Target, the mini-circle protein from Actinomycetota (possibly a single domain of it): MAENDTTTDTTSGTTSDTPWEPPLAGTEEQALLGALDRLRATFRYKADGLDAAGLTTRVGSSALTLGGLLKHLAANEDHKFSVKLSGAPMDPVWADNGWDDSDDWEFESAGDDSPEQLYALYDGAVARARASLAAALGDRGPDAMAHVSDGEGHHANIRRLVLDQIEEYGRHTGQADLLREAVDGRVGEDPPPGWQPVSGAWTWPTR

Starting binder, a 66-residue minibinder: MPEVLRRLKAFYERRALREPDPERRRRRLAAARLIAELIQEDAEALGMTDREIRSNYRFSMKFARF

Computed backbone of the complex, before any changes:
């Protein structure tokens, strides 16, 4: 396995080439949002630029695919940062005309979506999540309370929702690493300097 | 309670009761009931459509880890 060539040299000023890299000495809020956005970007790098065959490739006995992960994380982002955060409706893109309560619906159905649809689902969910977080953080920052509670009247704060999403990406980006390697041999944690997505409608966060 | 929400709650309660593990059954029942309460409040406050209620409920049940 080829080693990832990280940009750890002593020269600064390469952040325009590495837009996913958070500041070394940010505030807590900057660190939390930066960690989440770096995971979004590095996951997206692993899923980027694939056709239907690439997005449906499996490894071993696992049913996981990169197309399924795009759809799963898109739904998770939209749900966490609208319904859990503020009680707001899921984006209309998730509207379902039928009664389907399968636990694995997004994974099972991703094979029926085009690559363009899957990238649009994910990139749109991330953009909406960023807008929702920005609107909700306010003066209290990560201490601001979210809508969701634990069934005993205790509400999560935004810090907890962000940490939960960071944990979600940690699990799934690791899965994405293996899936992508099986597709075309892409390895490494970080994208190469200067990387930009070649698929979908990805936007970089504003800092 | 909006009719779509009442039907969703009842459906997920019946599904939860078929769970053989007692602890998973209890948690799924509790989730079905809590999510219905939260969405009822949201639906009233926001004037949510049946489609929005259905989507919020189904994805809340899917991601119910709290």
């Amino acid at each position: 396995m080829a080693e990832n060539d990280t940009t750890t040299d002593t020269t600064s000023g390469t952040t325009s080439d590495t837009p996913w890299e958070p500041p070394l000495a940010g505030t807590e809020e900057q660190a939390l949002l930066g960690a989440l956005d770096r995971l979004r970007a590095t996951f997206r790098y692993k899923a980027d630029g694939l056709d239907a065959a690439g997005l449906t490739t499996r490894v071993g006995s696992s049913a996981l695919t990169l197309g399924g992960l795009l759809k799963h994380l898109a739904a998770n982002e939209d749900h966490k940062f609208s319904v859990k955060l503020s009680g707001a409706p899921m984006d209309p893109v998730w509207a379902d005309n039928g009664w389907d309560d399968s636990d694995d619906w997004e994974f099972e159905s991703a094979g029926d979506d085009s690559p363009e649809q899957l990238y649009a689902l994910y990139d749109g969910a991330v953009a909406r999540a960023r807008a929702s977080l920005a609107a909700a953080l306010g003066d209290r920052g990560p201490d601001a309370m979210a809508h969701v509670s634990d069934g005993e009247g205790h509400h999560a704060n935004i810090r907890r929702l962000v940490l939960d999403q960071i944990e979600e990406y940690g699990r799934h980006t690791g899965q994405a690493d293996l899936l992508r390697e099986a597709v075309d041999g892409r390895v490494g944690e970080d994208p190469p300097p200067g990387w930009q997505p070649v698929s979908g409608a990805w936007t970089w966060p504003t800092r | 309670m909006p009719e779509v929400l009442r039907r969703l709650k009842a459906f997920y309660e019946r599904r939860a009761l078929r769970e053989p593990d007692p602890e998973r059954r209890r948690r799924r029942l509790a989730a079905a009931r809590l999510i219905a309460e939260l969405i009822q409040e949201d639906a009233e406050a926001l004037g949510m459509t049946d489609r929005e209620i259905r989507s919020n409920y189904r994805f809340s049940m899917k991601f119910a880890r709290f």

The site centred on a helical surface of the target around A75, N76, H79 and W94, where the binder's third helix placed F59 and F63. Around it lay the target's G87–M90 loop, an acidic patch of D101, D103 and E106, and a loop carrying H147, V148 and D150. All structures and effects described here were computed by a predictive model, and real binding may differ. Residues numbered up to 66 are the binder's, and all higher numbers are the target's.

Trial 1 introduced R15K and E52F, which made a much poorer predicted binder than the start. R15, in helix 1, had formed salt bridges with target D101 and D103, while E52, in helix 3, had rested against P89. Lysine keeps the charge but lacks arginine's broad hydrogen-bonding group, and phenylalanine is bulkier than glutamate. The variant could not be placed reliably, so neither explanation could be checked.

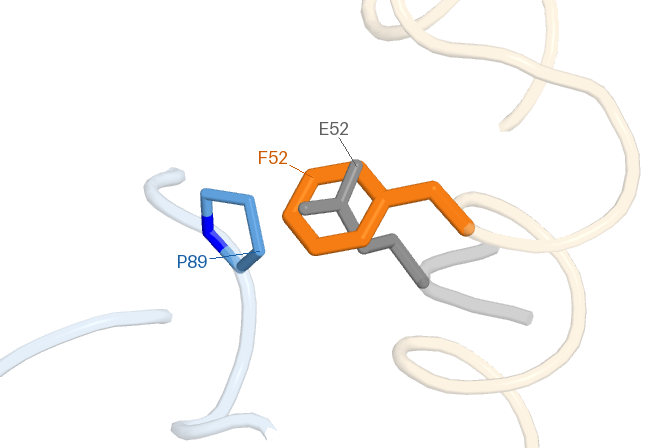
E52F near target P89, overlaid on the earlier pose, with the old side chain gray, the new one orange and target residues blue. Here and below, any dashes link polar atoms that lie close in one sampled model; the text counts only contacts that most of the models share.

In trial 2, R15I, R54F, R58Y and F59Y were predicted to be strongly deleterious, leaving no dependable binding mode. R54 had made no lasting contact and R58 had only grazed target D101, but F59 had nestled among A75, H79, M90, W94 and W105. Adding a hydroxyl there may have been costly, as may removing three positive charges from a binder facing an acidic surface.

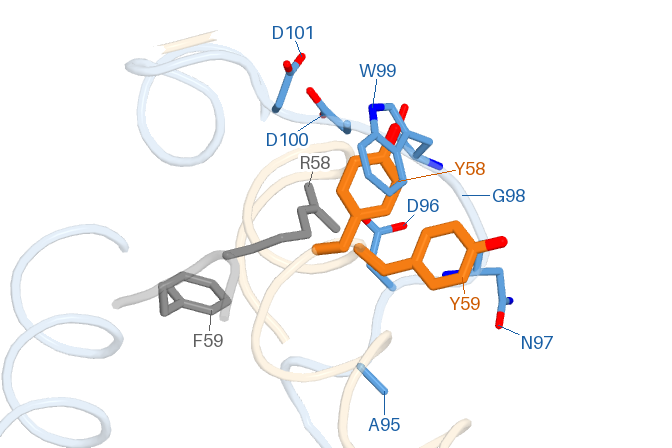
F59Y and R58Y overlaid on the earlier pose, beside target A95–D101.

Trial 3 paired R58H with K62N, both in helix 3, and was predicted to be very harmful. K62 had formed a salt bridge with target E106 and a hydrogen bond to the D103 backbone. The new position of the binder was uncertain, but a short, neutral asparagine could not have kept that charge pairing.

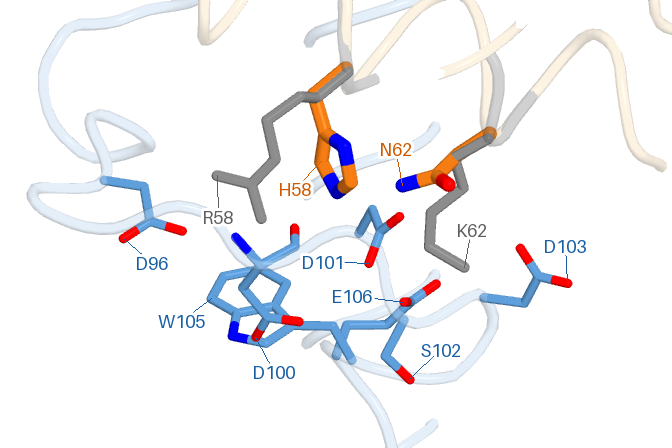
R58H and K62N overlaid on the earlier pose, near target D101, D103 and E106.

R15N and K62N, in trial 4, gave a far poorer predicted binder with no settled placement. The pair removed the salt-bridging side chains from both helix 1 and helix 3, which suggested that the target's acidic patch needed positive partners.

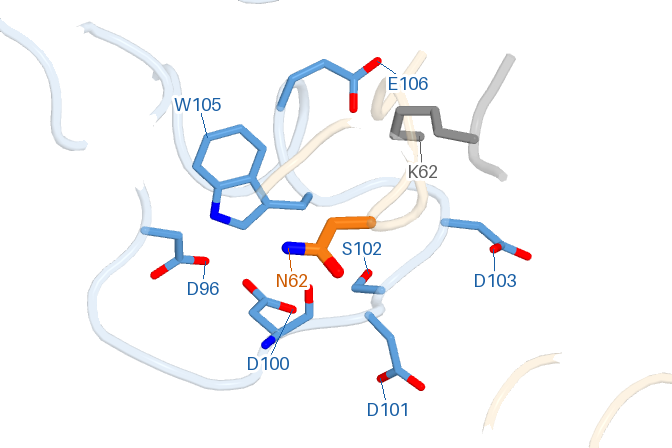
K62N overlaid on the earlier pose, near target D103, W105 and E106.

Trial 5 combined R28T, M48F, N56Y and F66V, a set predicted to be highly deleterious. R28 had skimmed target D103, M48 had lain against P89, and F66 against V148. N56 had been more closely fitted, packing on V83 and P89 while hydrogen bonding to the backbone of A88 and M90. Tyrosine probably could not reproduce that fit, although no reliable complex emerged to single it out.

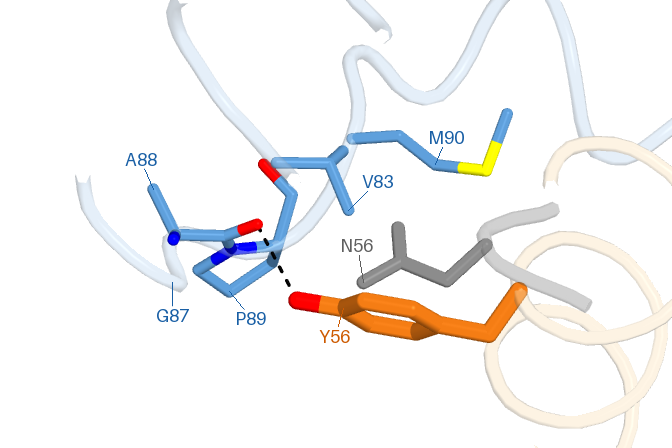
N56Y beside target V83 and G87–M90.

For trial 6, D42G and M48L were predicted to be very harmful together. D42, in helix 2, had hydrogen bonded to target H147 and packed on G87, whereas glycine only brushed G87. Leucine, in the loop before helix 3, still met P89 as methionine had. The lost hydrogen bond was the visible difference, but the contacts did not establish which mutation was responsible.

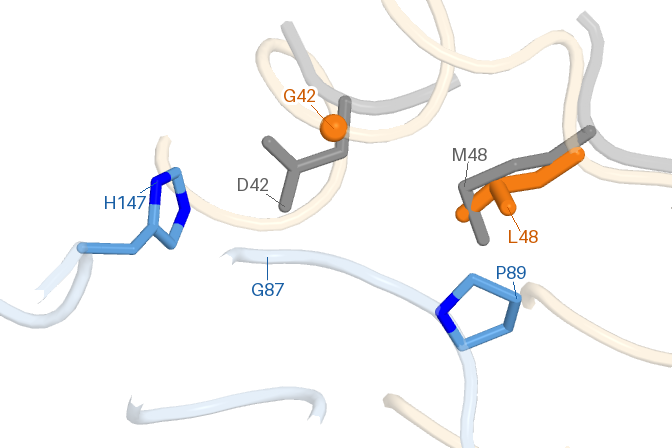
D42G and M48L with target G87, P89 and H147.

F63T and R65H made trial 7 a much poorer predicted binder, with no trustworthy pose. The F63 ring had covered target A75, N76 and H79, while R65 had been marginal, near E168. The small, polar threonine plausibly left that helical surface uncovered.

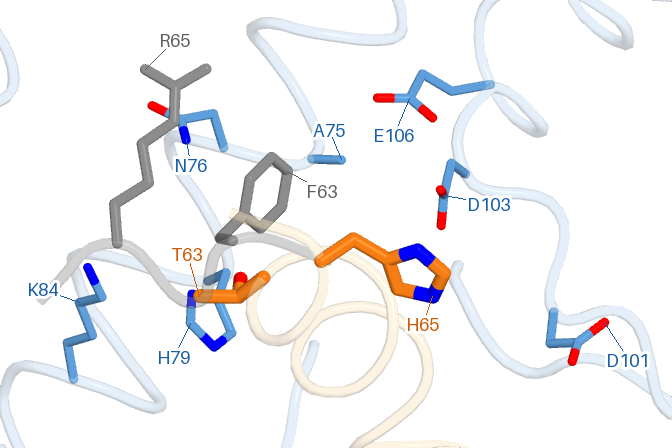
F63T and R65H overlaid on the earlier pose, with target A75, N76 and H79 among the residues shown.

Trial 8 tested E52Y and F63L, and the prediction was again strongly deleterious, without a clear binding mode. Leucine kept position 63 hydrophobic but lacked a flat ring to lay against target H79. Tyrosine meanwhile added bulk beside P89, so either change could have mattered.

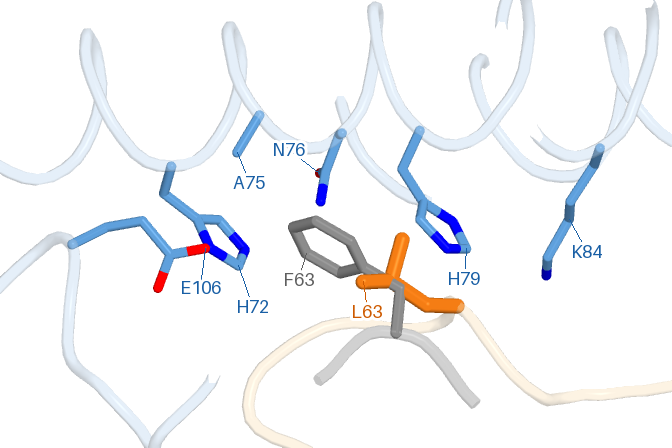
F63L facing target A75, N76 and H79.

In trial 9, F11L, D42G, R51E and F66V yielded a far poorer predicted binder that could not be positioned with confidence. These mutations shrank the side chains that had met target D101, H147 and V148. R51 had scarcely reached A95, but reversing its charge may have been unfavourable near the target's aspartates.

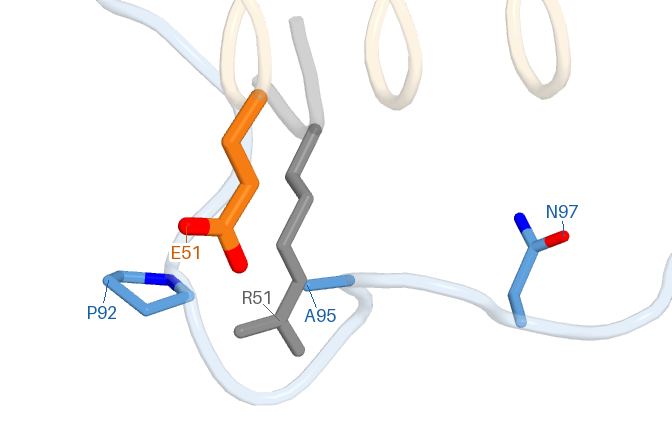
R51E near target P92, A95 and N97.

L38V and F63Y, in trial 10, were predicted to be very harmful, and the placement was again unresolved. L38 had only grazed target H147, though valine is less suited to a helix and might have unsettled helix 2. Tyrosine preserved the ring at 63 but added a hydroxyl, for which the surface around A75, N76 and H79 may have had no room.

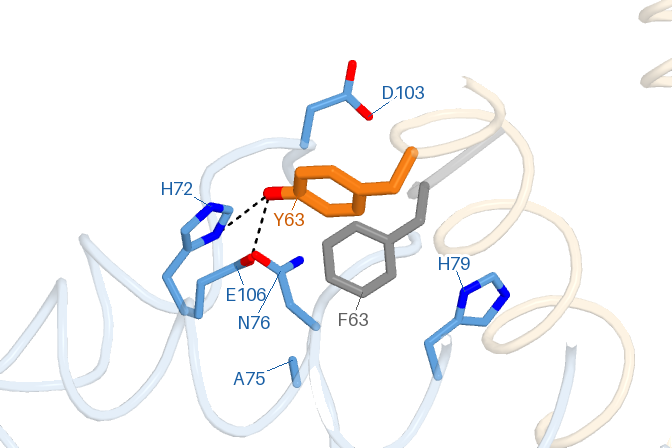
F63Y beside target H72, A75, N76 and H79.

Trial 11 brought together L8S, L34R, F59Y and F63Y, predicted to be strongly deleterious. L8 had no regular target contact, so serine there may have affected the binder's own fold, and L34 had packed on target D150. Both central phenylalanines gained hydroxyls, repeating earlier suspect changes, but with no credible pose the causes stayed entangled.

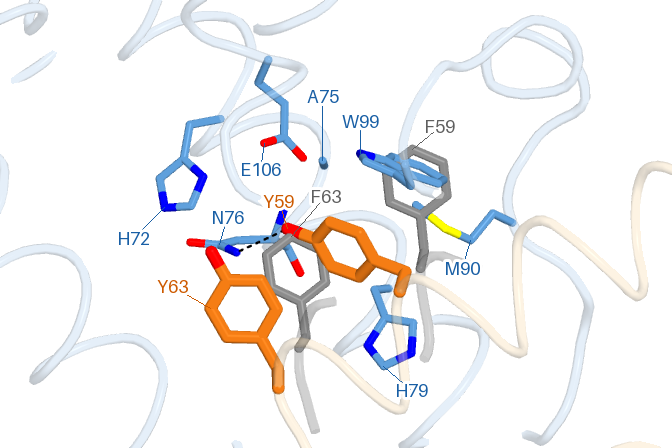
F59Y and F63Y near target A75, N76, H79 and M90.

With S55V and F66K, trial 12 was a much poorer predicted binder and lacked a reliable placement. S55 had lightly touched target M90 and W94, and valine put a wholly nonpolar branch there. Lysine replaced the ring that had lain on V148. These modest contacts did not readily explain so large a drop.

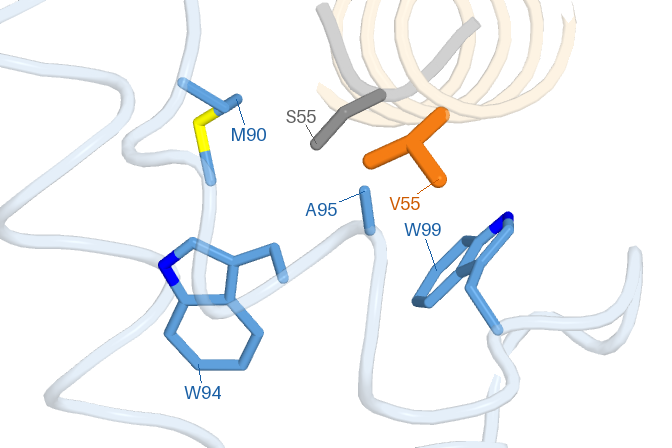
S55V beside target M90, W94, A95 and W99.

Trial 13 introduced L34T and L46H, both in helix 2, and gave a better predicted binder than the start. L46 had hardly reached target G87, A88 and P89, whereas histidine packed against them. Position 34 shifted its contact from D150 to G151, and R58 gained a hydrogen bond to the W99 backbone. Both new side chains are more polar than leucine and may have better suited loops with exposed backbone. This variant became the running best.

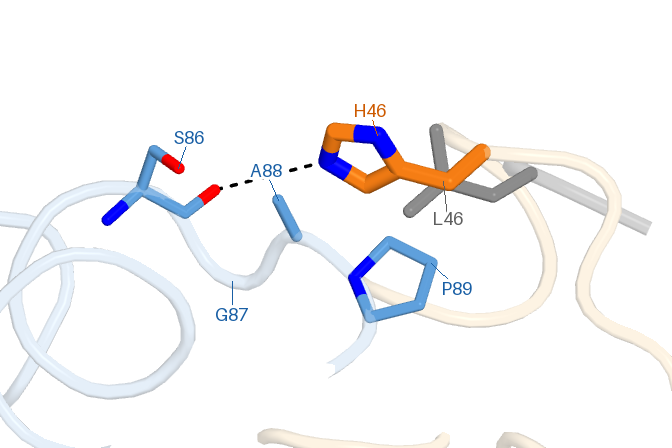
L46H against target S86–P89.

In trial 14, Y12E and R15Q were predicted to be very harmful relative to the running best. Y12 had hydrogen bonded to target D101 and R15 had formed a salt bridge with it, but neither replacement kept a stable contact. R58 also lost its salt bridge to D101, and T34 its contact with G151. New contacts by R58, F59 and K62 evidently did not compensate, perhaps because helix 1 had become more negative opposite an acidic surface.

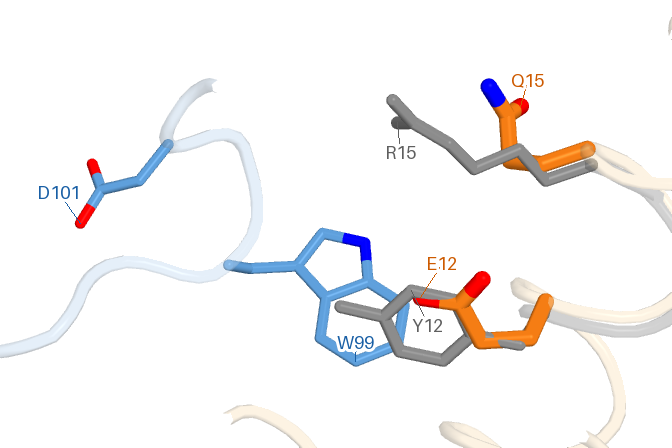
Y12E and R15Q near target W99 and D101.

D42G and E52Q, in trial 15, were predicted to be beneficial and joined the running best. Glycine gave up the hydrogen bond to target H147, but L38 now packed on H147 and V148 and bonded to H147 through its backbone. Q52 stayed against P89, while F59 lost contact with G98 and K62 with W105. Removing two negative charges may have suited this acidic target. D42G was evidently tolerable here, which cast suspicion on M48L in trial 6.

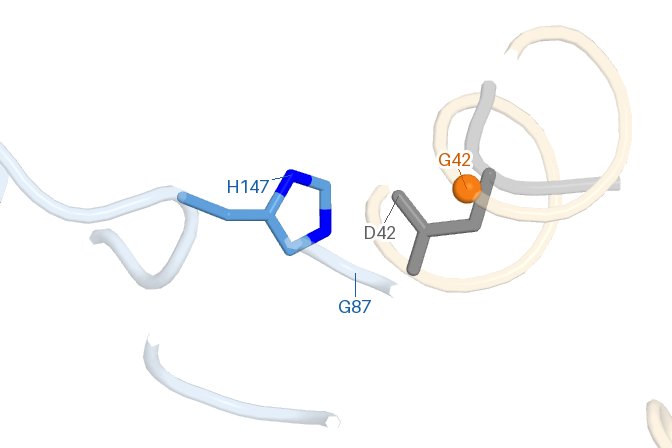
D42G beside target G87 and H147.

Trial 16 added M48L and S55T, making a far poorer predicted binder than the running best. Threonine packed on target W94 and A95, and leucine still met P89, so the contacts did not account for the loss. M48L had now appeared in two large setbacks, hinting that the flexible, unbranched methionine fitted this loop position better.

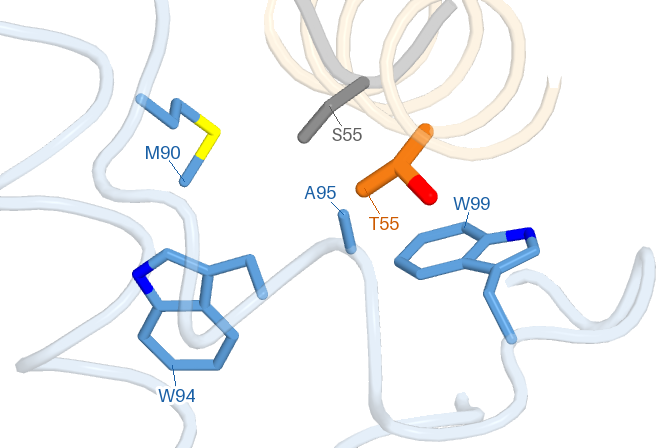
S55T beside target M90, W94, A95 and W99.

In trial 17, L38E, S55T, F59W and F66V were predicted to be helpful and were kept. E38 retained the backbone bond to target H147 and added hydrogen bonds to the side chain and backbone of S149. T55 packed on M90, W94 and A95, where serine had made little contact. W59 kept most of the phenylalanine's partners, reached W99 and E106, and hydrogen bonded to the W94 backbone, as an indole NH can and a phenyl ring cannot. Position 66 had no lasting contact before or after.

Elsewhere, R26 gained a salt bridge with target E152, and A31 and T34 bonded to the G151 backbone, while Y12 lost its hydrogen bond to D101 and R15 its packing there. No single mutation could be credited, though the tolerance of S55T pointed again to M48L in trial 16.

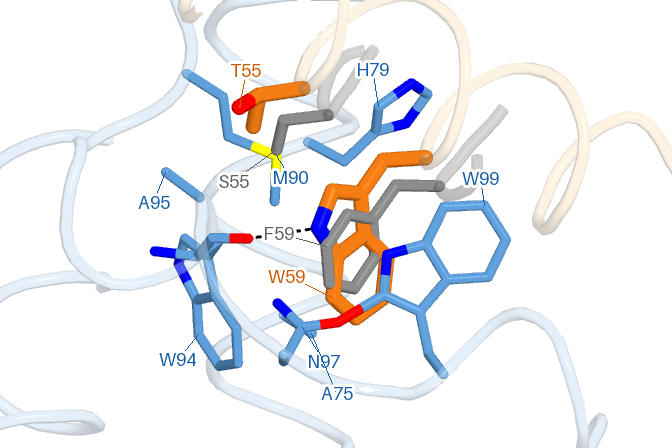
F59W and S55T among target A75, H79, M90, W94, A95 and W99.

The overall best carried L34T, L38E, D42G, L46H, E52Q, S55T, F59W and F66V, and was a much better predicted binder than the start, with a confidently modelled interface: MPEVLRRLKAFYERRALREPDPERRRRRLAAARTIAEEIQEGAEAHGMTDRQIRTNYRWSMKFARV

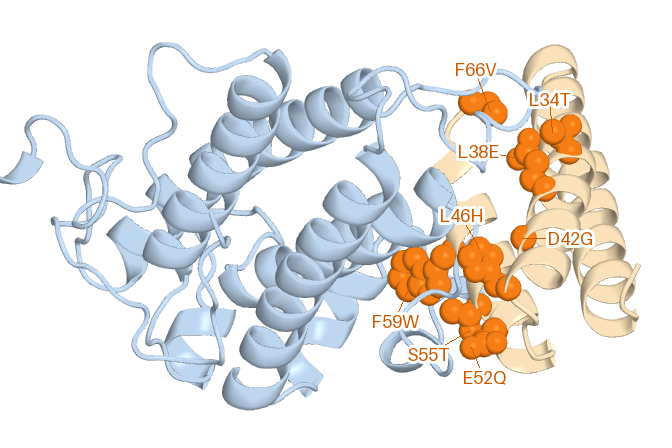
The final complex, with the target pale blue, the binder pale orange and side chains changed from the start as orange spheres.

The predictions favoured an interface carried by helix 3, with tryptophan at 59 among target H79, M90 and W94, and phenylalanine at 63 over A75, N76 and H79. Small polar residues supported them: T55 against W94, N56 bonding to the A88 and M90 backbone, and S60 bonding to H79. M48, Q52 and H46 gathered around P89, while polar T34 and E38 engaged the H147–G151 loop. The target's acidic residues favoured long positive partners, with R26 at E152, R51 at D96, R58 at D100 and K62 at E106.

The changes to avoid, all seen only in combination, were tyrosine at 59, any tested replacement of F63 or R15, asparagine at 62, leucine at 48, and aromatic residues at 52 or 56. Negative charge was disfavoured facing the acidic patch, but was accepted at 38, where it had target S149 as a hydrogen-bonding partner.